The target is a GCN5 family acetyltransferase from Alphaproteobacteria.

Target sequence: MSLLPEDQITIRNVEDADIASIQEIYADEVLHGVSSWEEIPPDQAEMLNRKNGVVGGGYPYRVAVQDDRVVGYAYASSYRPRPGYRFTVENSIYIHKDARGSGLGRLLLKDLINQCEIRGYRQMIAVIGDSENLPSIAFHQKMGFELAGTIKSIGFKFGRWMDSVLMQRPLNDGSNSLPE

Starting minibinder sequence: VSEVVQLTSNNVFTERGTRFRLELESSELAYQSIEFFLKEFLREGDITEEDFDELMRQLEALR

Here is the predicted structure of the unmutated complex.
């Protein structure tokens, strides 16, 4: 057995035991944030079902662990169901409120991008609510995303209309070669 | 990141003072994953072109 230096953060595949923590993180965003346009938090059984759908579809679903606690998670999913979109994914990233501002989102997104490149995807879409979420927009810009467009007033939460901001980055060779 | 030692399913990096470990599905993914992260560190300005070139040379030697 070898001793490794102490690591501050581990990023790994999701496990069923993580679902309770994932549900806690997501529920807080549902109740208090604008990054999810749900209004009632799903329970753990529904979150497990969603995880199984993502993993069962061959998409990456990753957790960040610090001090044996899940402090964030990220996964990819189909951008749209029709076959022509099969090389494009949408990312989803959620950070525990106590871990925000620590650079964790950047690490998780880099990991997710790598995982999607391994799987041969060619484009990643970020769907950001709301257009006043300038930190998220800037974060994605630093991660190589470019603004693709803003669809105004298509979300409604907390008694107000919200915009959907679409950002895009290439994965692998992007559109510069045909997929195999 | 100061050196690449071996191609494994567990990869440890230090970025901006934070150590982190990436667990991969298998060691077969190590080369591609390390290469990706080195390219990202370079793009973000966390390592110099000189450091990147040396780290890539070390990575290639393990292949």
């Amino acid at each position: 057995m070898s001793l490794l230096p102490e690591d501050q953060i581990t990023i790994r595949n999701v496990e069923d035991a993580d679902i309770a923590s994932i549900q806690e993180i997501y529920a807080d965003e549902v109740l208090h944030g604008v990054s999810s346009w749900e209004e009632i938090p799903p329970d753990q059984a529904e979150m497990l079902n969603r995880k199984n759908g993502v993993v069962g579809g061959g998409y990456p679903y990753r957790v960040a662990v610090q001090d044996d606690r899940v402090v964030g998670y990220a996964y990819a999913s189909s951008y749209r169901p029709r076959p022509g979109y099969r090389f494009t994914v949408e990312n989803s990233i959620y950070i525990h409120k106590d871990a925000r501002g620590s650079g964790l989102g950047r690490l998780l997104l880099k990991d997710l991008i790598n995982q999607c490149e391994i799987r041969g995807y060619r484009q990643m879409i970020a769907v950001i609510g709301d257009s006043e979420n300038l930190p998220s927009i800037a974060f994605h810009q630093k991660m190589g995303f470019e603004l693709a467009g803003t669809i105004k007033s298509i979300g409604f939460k907390f008694g107000r209309w919200m915009d959907s901001v679409l950002m895009q980055r290439p994965l692998n060779d992007g559109s510069n070669s045909l997929p195999e | 990141v100061s050196e690449v030692v071996q191609l494994t399913s567990n990869n440890v990096f230090t970025e901006r003072g934070t150590r982190f470990r990436l667990e991969l599905e298998s060691s077969e993914l190590a080369y591609q994953s390390i290469e990706f992260f080195l390219k990202e560190f370079l793009r973000e300005g966390d390592i110099t072109e000189e450091d990147f070139d040396e780290l890539m040379r070390q990575l290639e030697a393990l292949r």

All structures and outcomes described here are predictions from a structural model, unverified by measurement.

The first trial applies Glu15→Asp + Arg16→Leu + Leu24→His to the starting binder, which serves as the baseline. Glu15 forms salt bridges with the target's Arg106 and Lys110, Arg16 rests against that same arginine, and Leu24 grazes target Gln115. With these mutations included, the binder is predicted to fall far short of the baseline. No reliable bound arrangement emerges, so the loss cannot be traced to any one change.

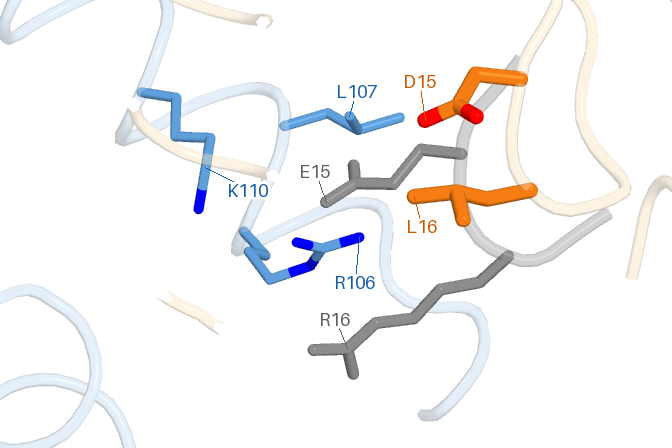
Glu15→Asp and Arg16→Leu near target Arg106, Leu107 and Lys110, with old side chains gray, new ones orange and target residues blue. The close-ups each come from a single predicted structure, whose polar contacts are dashed; the text follows the consensus of the predictions, so the two can differ.

The second trial is Arg21→Lys + Glu40→Leu. Arg21, on the binder's third strand, makes backbone hydrogen bonds with target Ile9 and Ile11 and lies against Thr10, while Glu40, on the first helix, leans on target Lys110. Following these mutations, the binder is expected to bind much less tightly. Lys21 keeps the strand pairing but shifts to target Gln8. Leu40 still touches the lysine, but binder Phe36 and Arg43 lose contacts. Removing an acid beside a positive charge may be the cost.

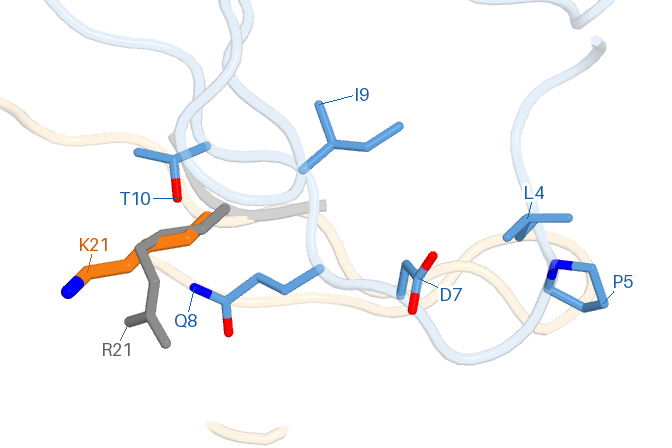
Arg21→Lys beside target Gln8, Ile9 and Thr10.

Next comes Phe20→Trp + Gln32→Glu. Phe20 sits against the target's Ile9 and Leu107, and helical Gln32 against its Ile118. The predicted verdict is strongly destabilizing for binding. The model cannot place this variant with confidence, leaving open whether the larger ring or the added charge is responsible.

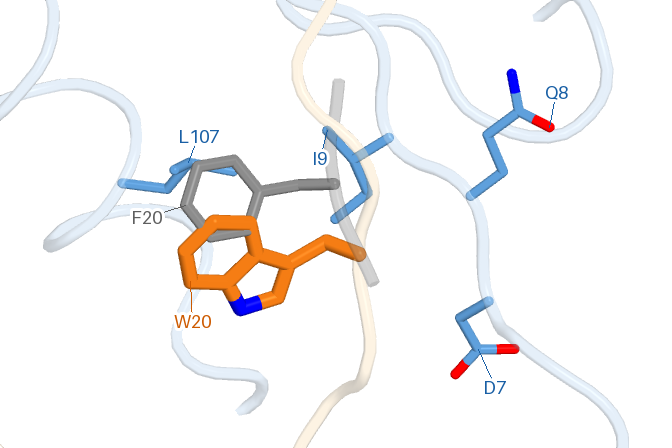
Phe20→Trp near target Ile9 and Leu107.

Arg21→Glu + Leu24→Ile revisits the strand residue over target Thr10 and the loop residue that grazes target Gln115. This variant gains predicted affinity and becomes the baseline. Glu21 retains its backbone bonds but leaves the threonine, and Ile24 only brushes target Arg62 and Gln115. Elsewhere, binder Thr18 reaches target Asp7 and Ile9, and binder Glu15 trades its bridge to target Lys110 for contact with Leu107. These mixed shifts do not clearly explain the gain.

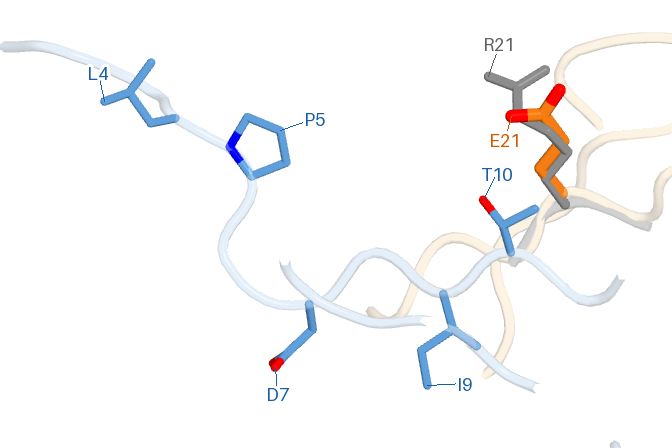
Arg21→Glu beside target Ile9 and Thr10.

In Glu25→Gln + Phe37→Gln + Arg43→Ser, loop residue Glu25 starts out hydrogen-bonded to target Asn13. On the helix, Phe37 covers target Leu107, Lys110 and Asp111, and Arg43 bonds to the backbone of target Lys142. Relative to the baseline, the result is a far poorer binder in the model, with no dependable pose. Replacing an interfacial aromatic ring with a polar amide is one plausible cause.

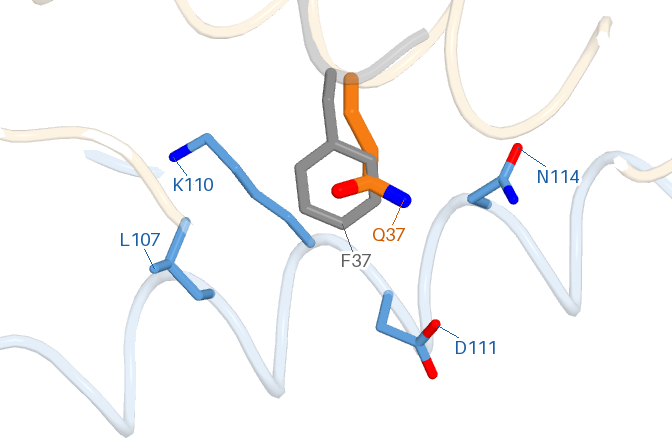
Phe37→Gln overlaid on the baseline pose, with target Leu107, Lys110, Asp111 and Asn114.

The next trial pairs Glu25→Arg + Glu40→Leu. Glu25 bonds to target Asn13, and Glu40 now both touches target Lys110 and forms a salt bridge with Arg169. As long as this pair is included, the binder is expected to underperform the baseline badly. Its placement is uncertain, but both variants carrying Leu40 have fared poorly, suggesting that this basic patch prefers a carboxylate.

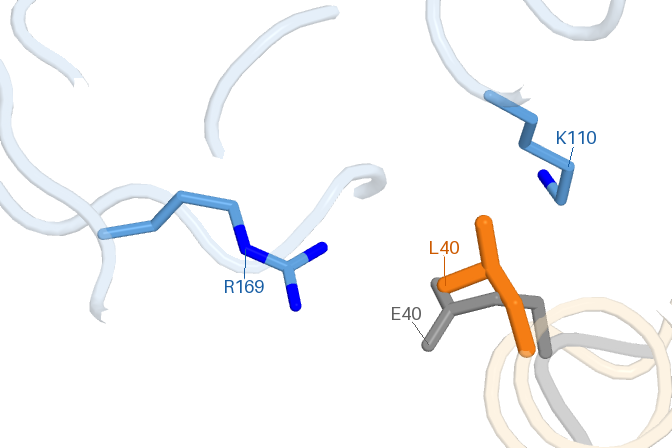
Glu40→Leu overlaid on the baseline pose, with target Lys110 and Arg169.

Arg16→Glu + Asp46→Gln changes two loop residues around the target's Arg106: Arg16 puts a like charge near it, and Asp46 forms a salt bridge with it. After these mutations, predicted binding is much weaker, and no convincing complex forms. Glu16 should remove a repulsion, so the lost aspartate may matter more, although Arg16 could have a role that its contacts do not reveal.

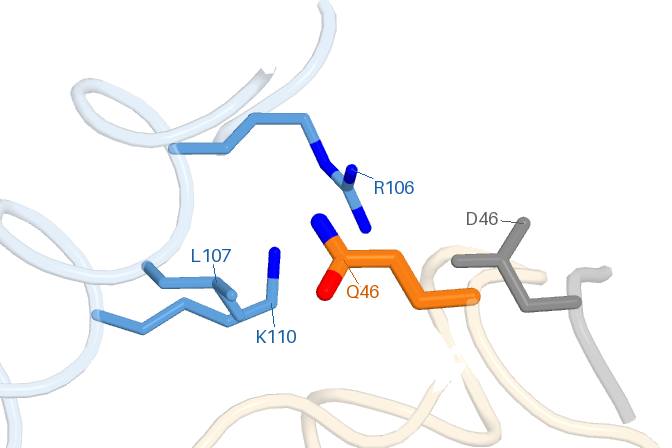
Asp46→Gln overlaid on the baseline pose, with target Arg106, Leu107 and Lys110.

Arg19→Gln + Phe20→Leu alters neighbors on the third strand. Arg19 pairs its backbone with target Asp7 and Ile9 and rests on Gln8, while Phe20 contacts target Ile9 and Leu107. The computed effect on binding is heavily destabilizing. Gln19 preserves the pairing but releases target Gln8, and Leu20 exchanges target Ile9 for Ile11. Binder Glu15 and Phe37 both lose touch with target Leu107, so the smaller side chain may leave this hydrophobic patch underfilled.

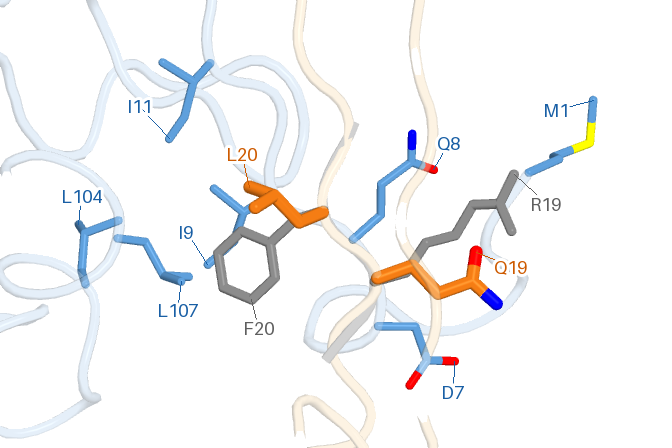
Arg19→Gln and Phe20→Leu among target Gln8, Ile9, Ile11, Leu104 and Leu107.

Ile24→Gln + Glu25→Pro acts on the loop, where Ile24 skims target Arg62 and Gln115 and Glu25 bonds to target Asn13. The variant loses a great deal of predicted affinity and has no well-defined pose. Proline cannot make the side-chain hydrogen bond and restricts the backbone, either of which could unsettle the loop.

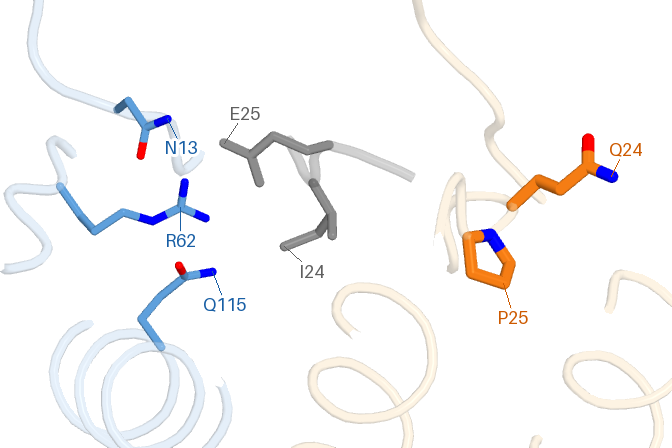
Ile24→Gln and Glu25→Pro overlaid on the baseline pose, with target Asn13, Arg62 and Gln115.

Phe20→Trp + Glu21→Arg + Ile34→Met follows. Phe20 touches target Ile9 and Leu107, Glu21 engages the target strand through its backbone, and helical Ile34 has no consistent target contact. Compared with the baseline, this is predicted to be a better binder, and all three mutations are carried forward. Trp20 spans target Ile9, Ile11, Leu104 and Leu107, the restored Arg21 regains target Thr10, and Met34 still makes no steady contact. Binder Phe13 also reaches target Leu107. The broad indole probably fills the hydrophobic patch more fully. Its earlier failure may therefore reflect the accompanying Gln32→Glu or the different background.

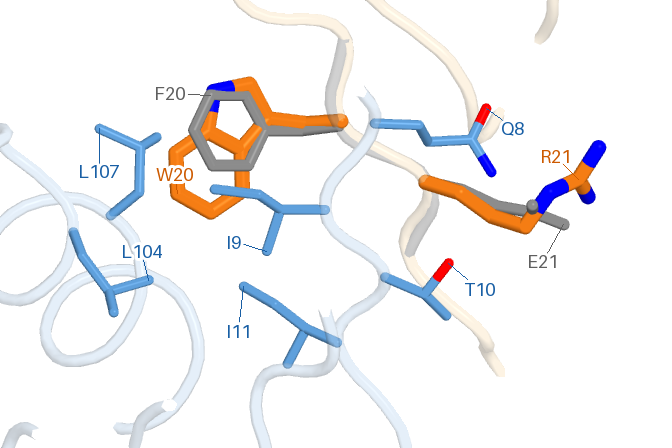
Phe20→Trp and Glu21→Arg with target Ile9, Thr10, Ile11, Leu104 and Leu107.

Arg21→Asn + Glu44→Arg replaces the strand residue lying on target Thr10 and a helical acid that bridges target Arg106 and Lys110. With this pair in place, the binder is expected to trail the baseline by a wide margin. No trustworthy pose is found, but an arginine between two positive side chains would likely turn attraction into repulsion.

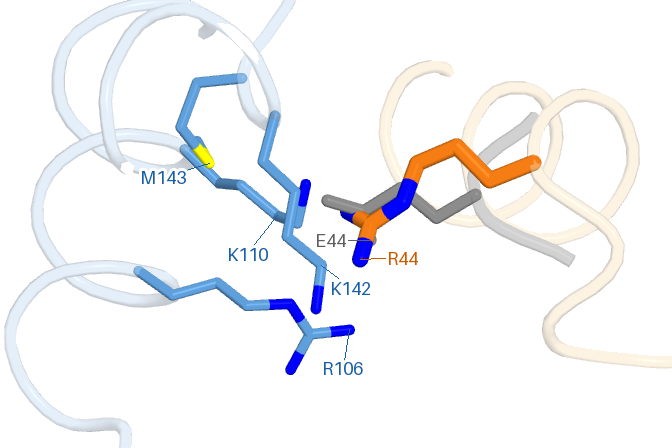
Glu44→Arg overlaid on the baseline pose, with target Arg106, Lys110, Lys142 and Met143.

Another trial combines Phe36→Tyr + Arg43→Tyr + Asp46→Gln. Phe36 lies across target Lys110, Ile113, Asn114 and Glu117, Arg43 sits near the like charges of target Lys110 and Arg169, and Asp46 pairs with target Arg106. Following these mutations, the binder is predicted to hold the target far less tightly, without a settled orientation. Gln46 again accompanies a large loss, consistent with a useful salt bridge, though the tyrosines may contribute.

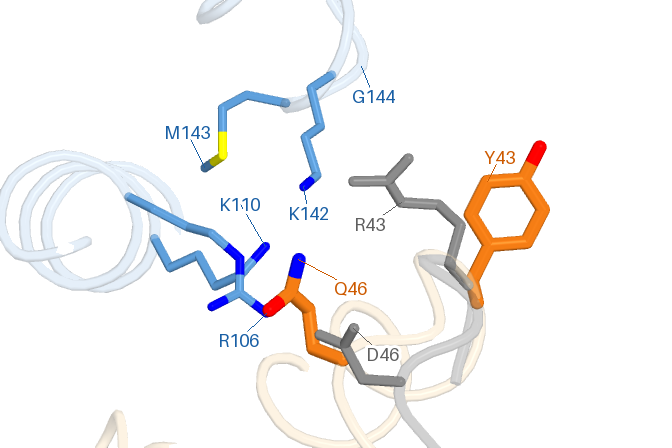
Arg43→Tyr and Asp46→Gln overlaid on the baseline pose, with target Arg106, Lys110, Lys142 and Met143.

Glu23→Asp + Glu44→Gln changes two acids. Glu23 rests on target Thr10 and Arg12 and makes backbone hydrogen bonds to Ile11 and Arg62, while Glu44 bridges target Arg106 and Lys110. The modelled verdict is sharply destabilizing for binding, and the pose is unresolved. Glutamine keeps glutamate's shape without its charge, which suggests that the charge matters, although the shorter Asp23 could also hurt.

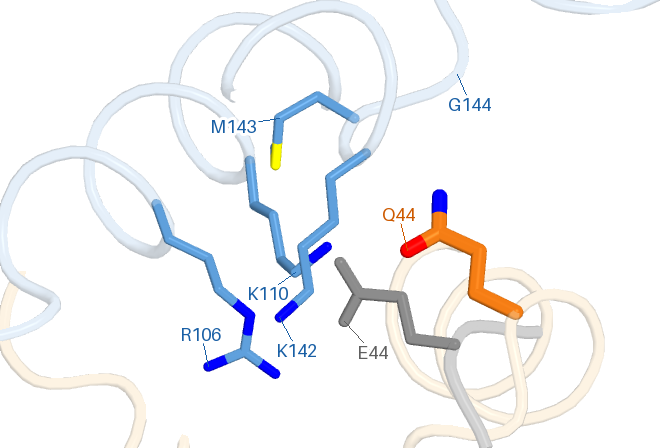
Glu44→Gln overlaid on the baseline pose, with target Arg106, Lys110, Lys142 and Met143.

In Arg21→Asn + Ile24→Tyr + Phe36→Gly, the outgoing residues respectively lie on target Thr10, skim target Arg62 and Gln115, and cover the target helix from Lys110 to Glu117. This variant loses predicted affinity. Asn21 keeps the arginine's contacts, pointing to Glu44→Arg as the larger problem in their shared trial. Tyr24 settles on target Arg62 and Gln115 and bonds to Asp111, but Gly36 scarcely reaches target Asn114. The missing phenyl ring probably outweighs the new contacts.

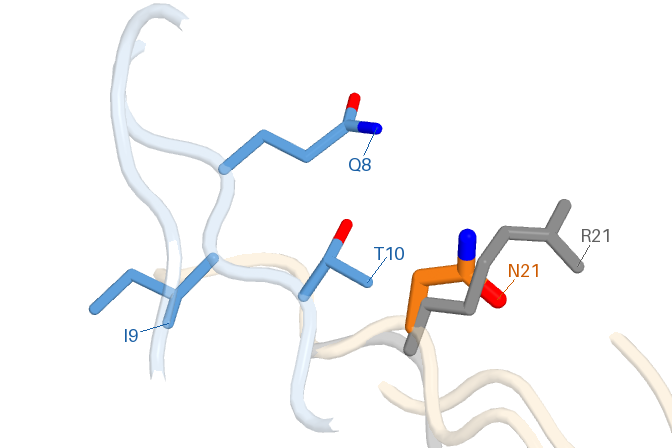
Arg21→Asn beside target Gln8, Ile9 and Thr10.

Thr8→Val + Glu15→Phe involves the first two strands. Thr8 has no lasting target contact, and Glu15 forms a salt bridge with target Arg106. Relative to the baseline, these mutations make a better predicted binder, and both are kept. Val8 likewise has no steady partner, while Phe15 gives up the bridge to rest on target Leu107. Binder Glu44 also gains a hydrogen bond with target Lys142. Extra hydrophobic cover may be worth more here than the ion pair, since binder Glu44 and Asp46 still engage the arginine.

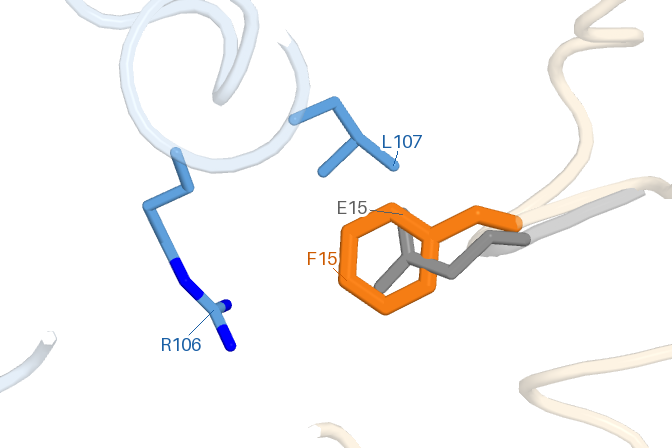
Glu15→Phe with target Arg106 and Leu107.

The best design thus carries Thr8→Val + Glu15→Phe + Phe20→Trp + Leu24→Ile + Ile34→Met. It is predicted to bind far better than the starting binder, with a confidently modelled interface.

Final sequence: VSEVVQLVSNNVFTFRGTRWRLEIESSELAYQSMEFFLKEFLREGDITEEDFDELMRQLEALR

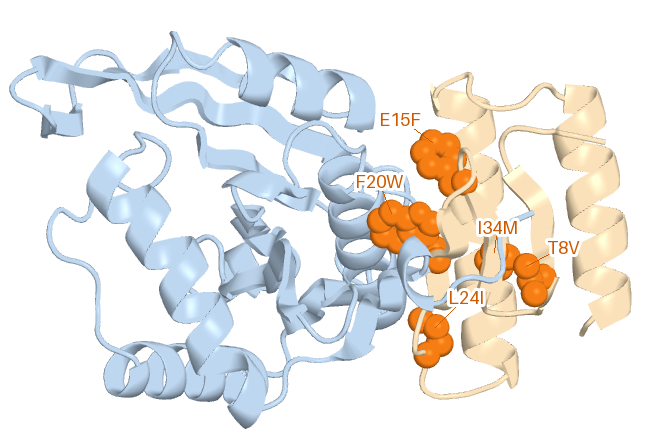
The final complex, with the target pale blue, the binder pale orange and side chains that differ from the start as orange spheres.

Because every trial changes several residues, lessons about single positions remain inferences. The predictions favor a binder whose residues 19 to 23 pair through the backbone with target Asp7, Ile9 and Ile11, with some freedom of side chain at position 21. They favor large aromatics on the target's hydrophobic patch, with binder Trp20 at its center and Phe13, Phe15 and Phe41 around target Leu107. Binder Phe36 and Phe37 cover the adjoining target helix.

The target's Arg106, Lys110 and Arg169 appear to want acids at binder positions 40, 44 and 46, and its Asn13 is best served by binder Glu25 among the residues tried. The predictions argue against neutralizing or reversing these acids, and against shrinking the aromatic side chains at binder positions 20, 36 and 37.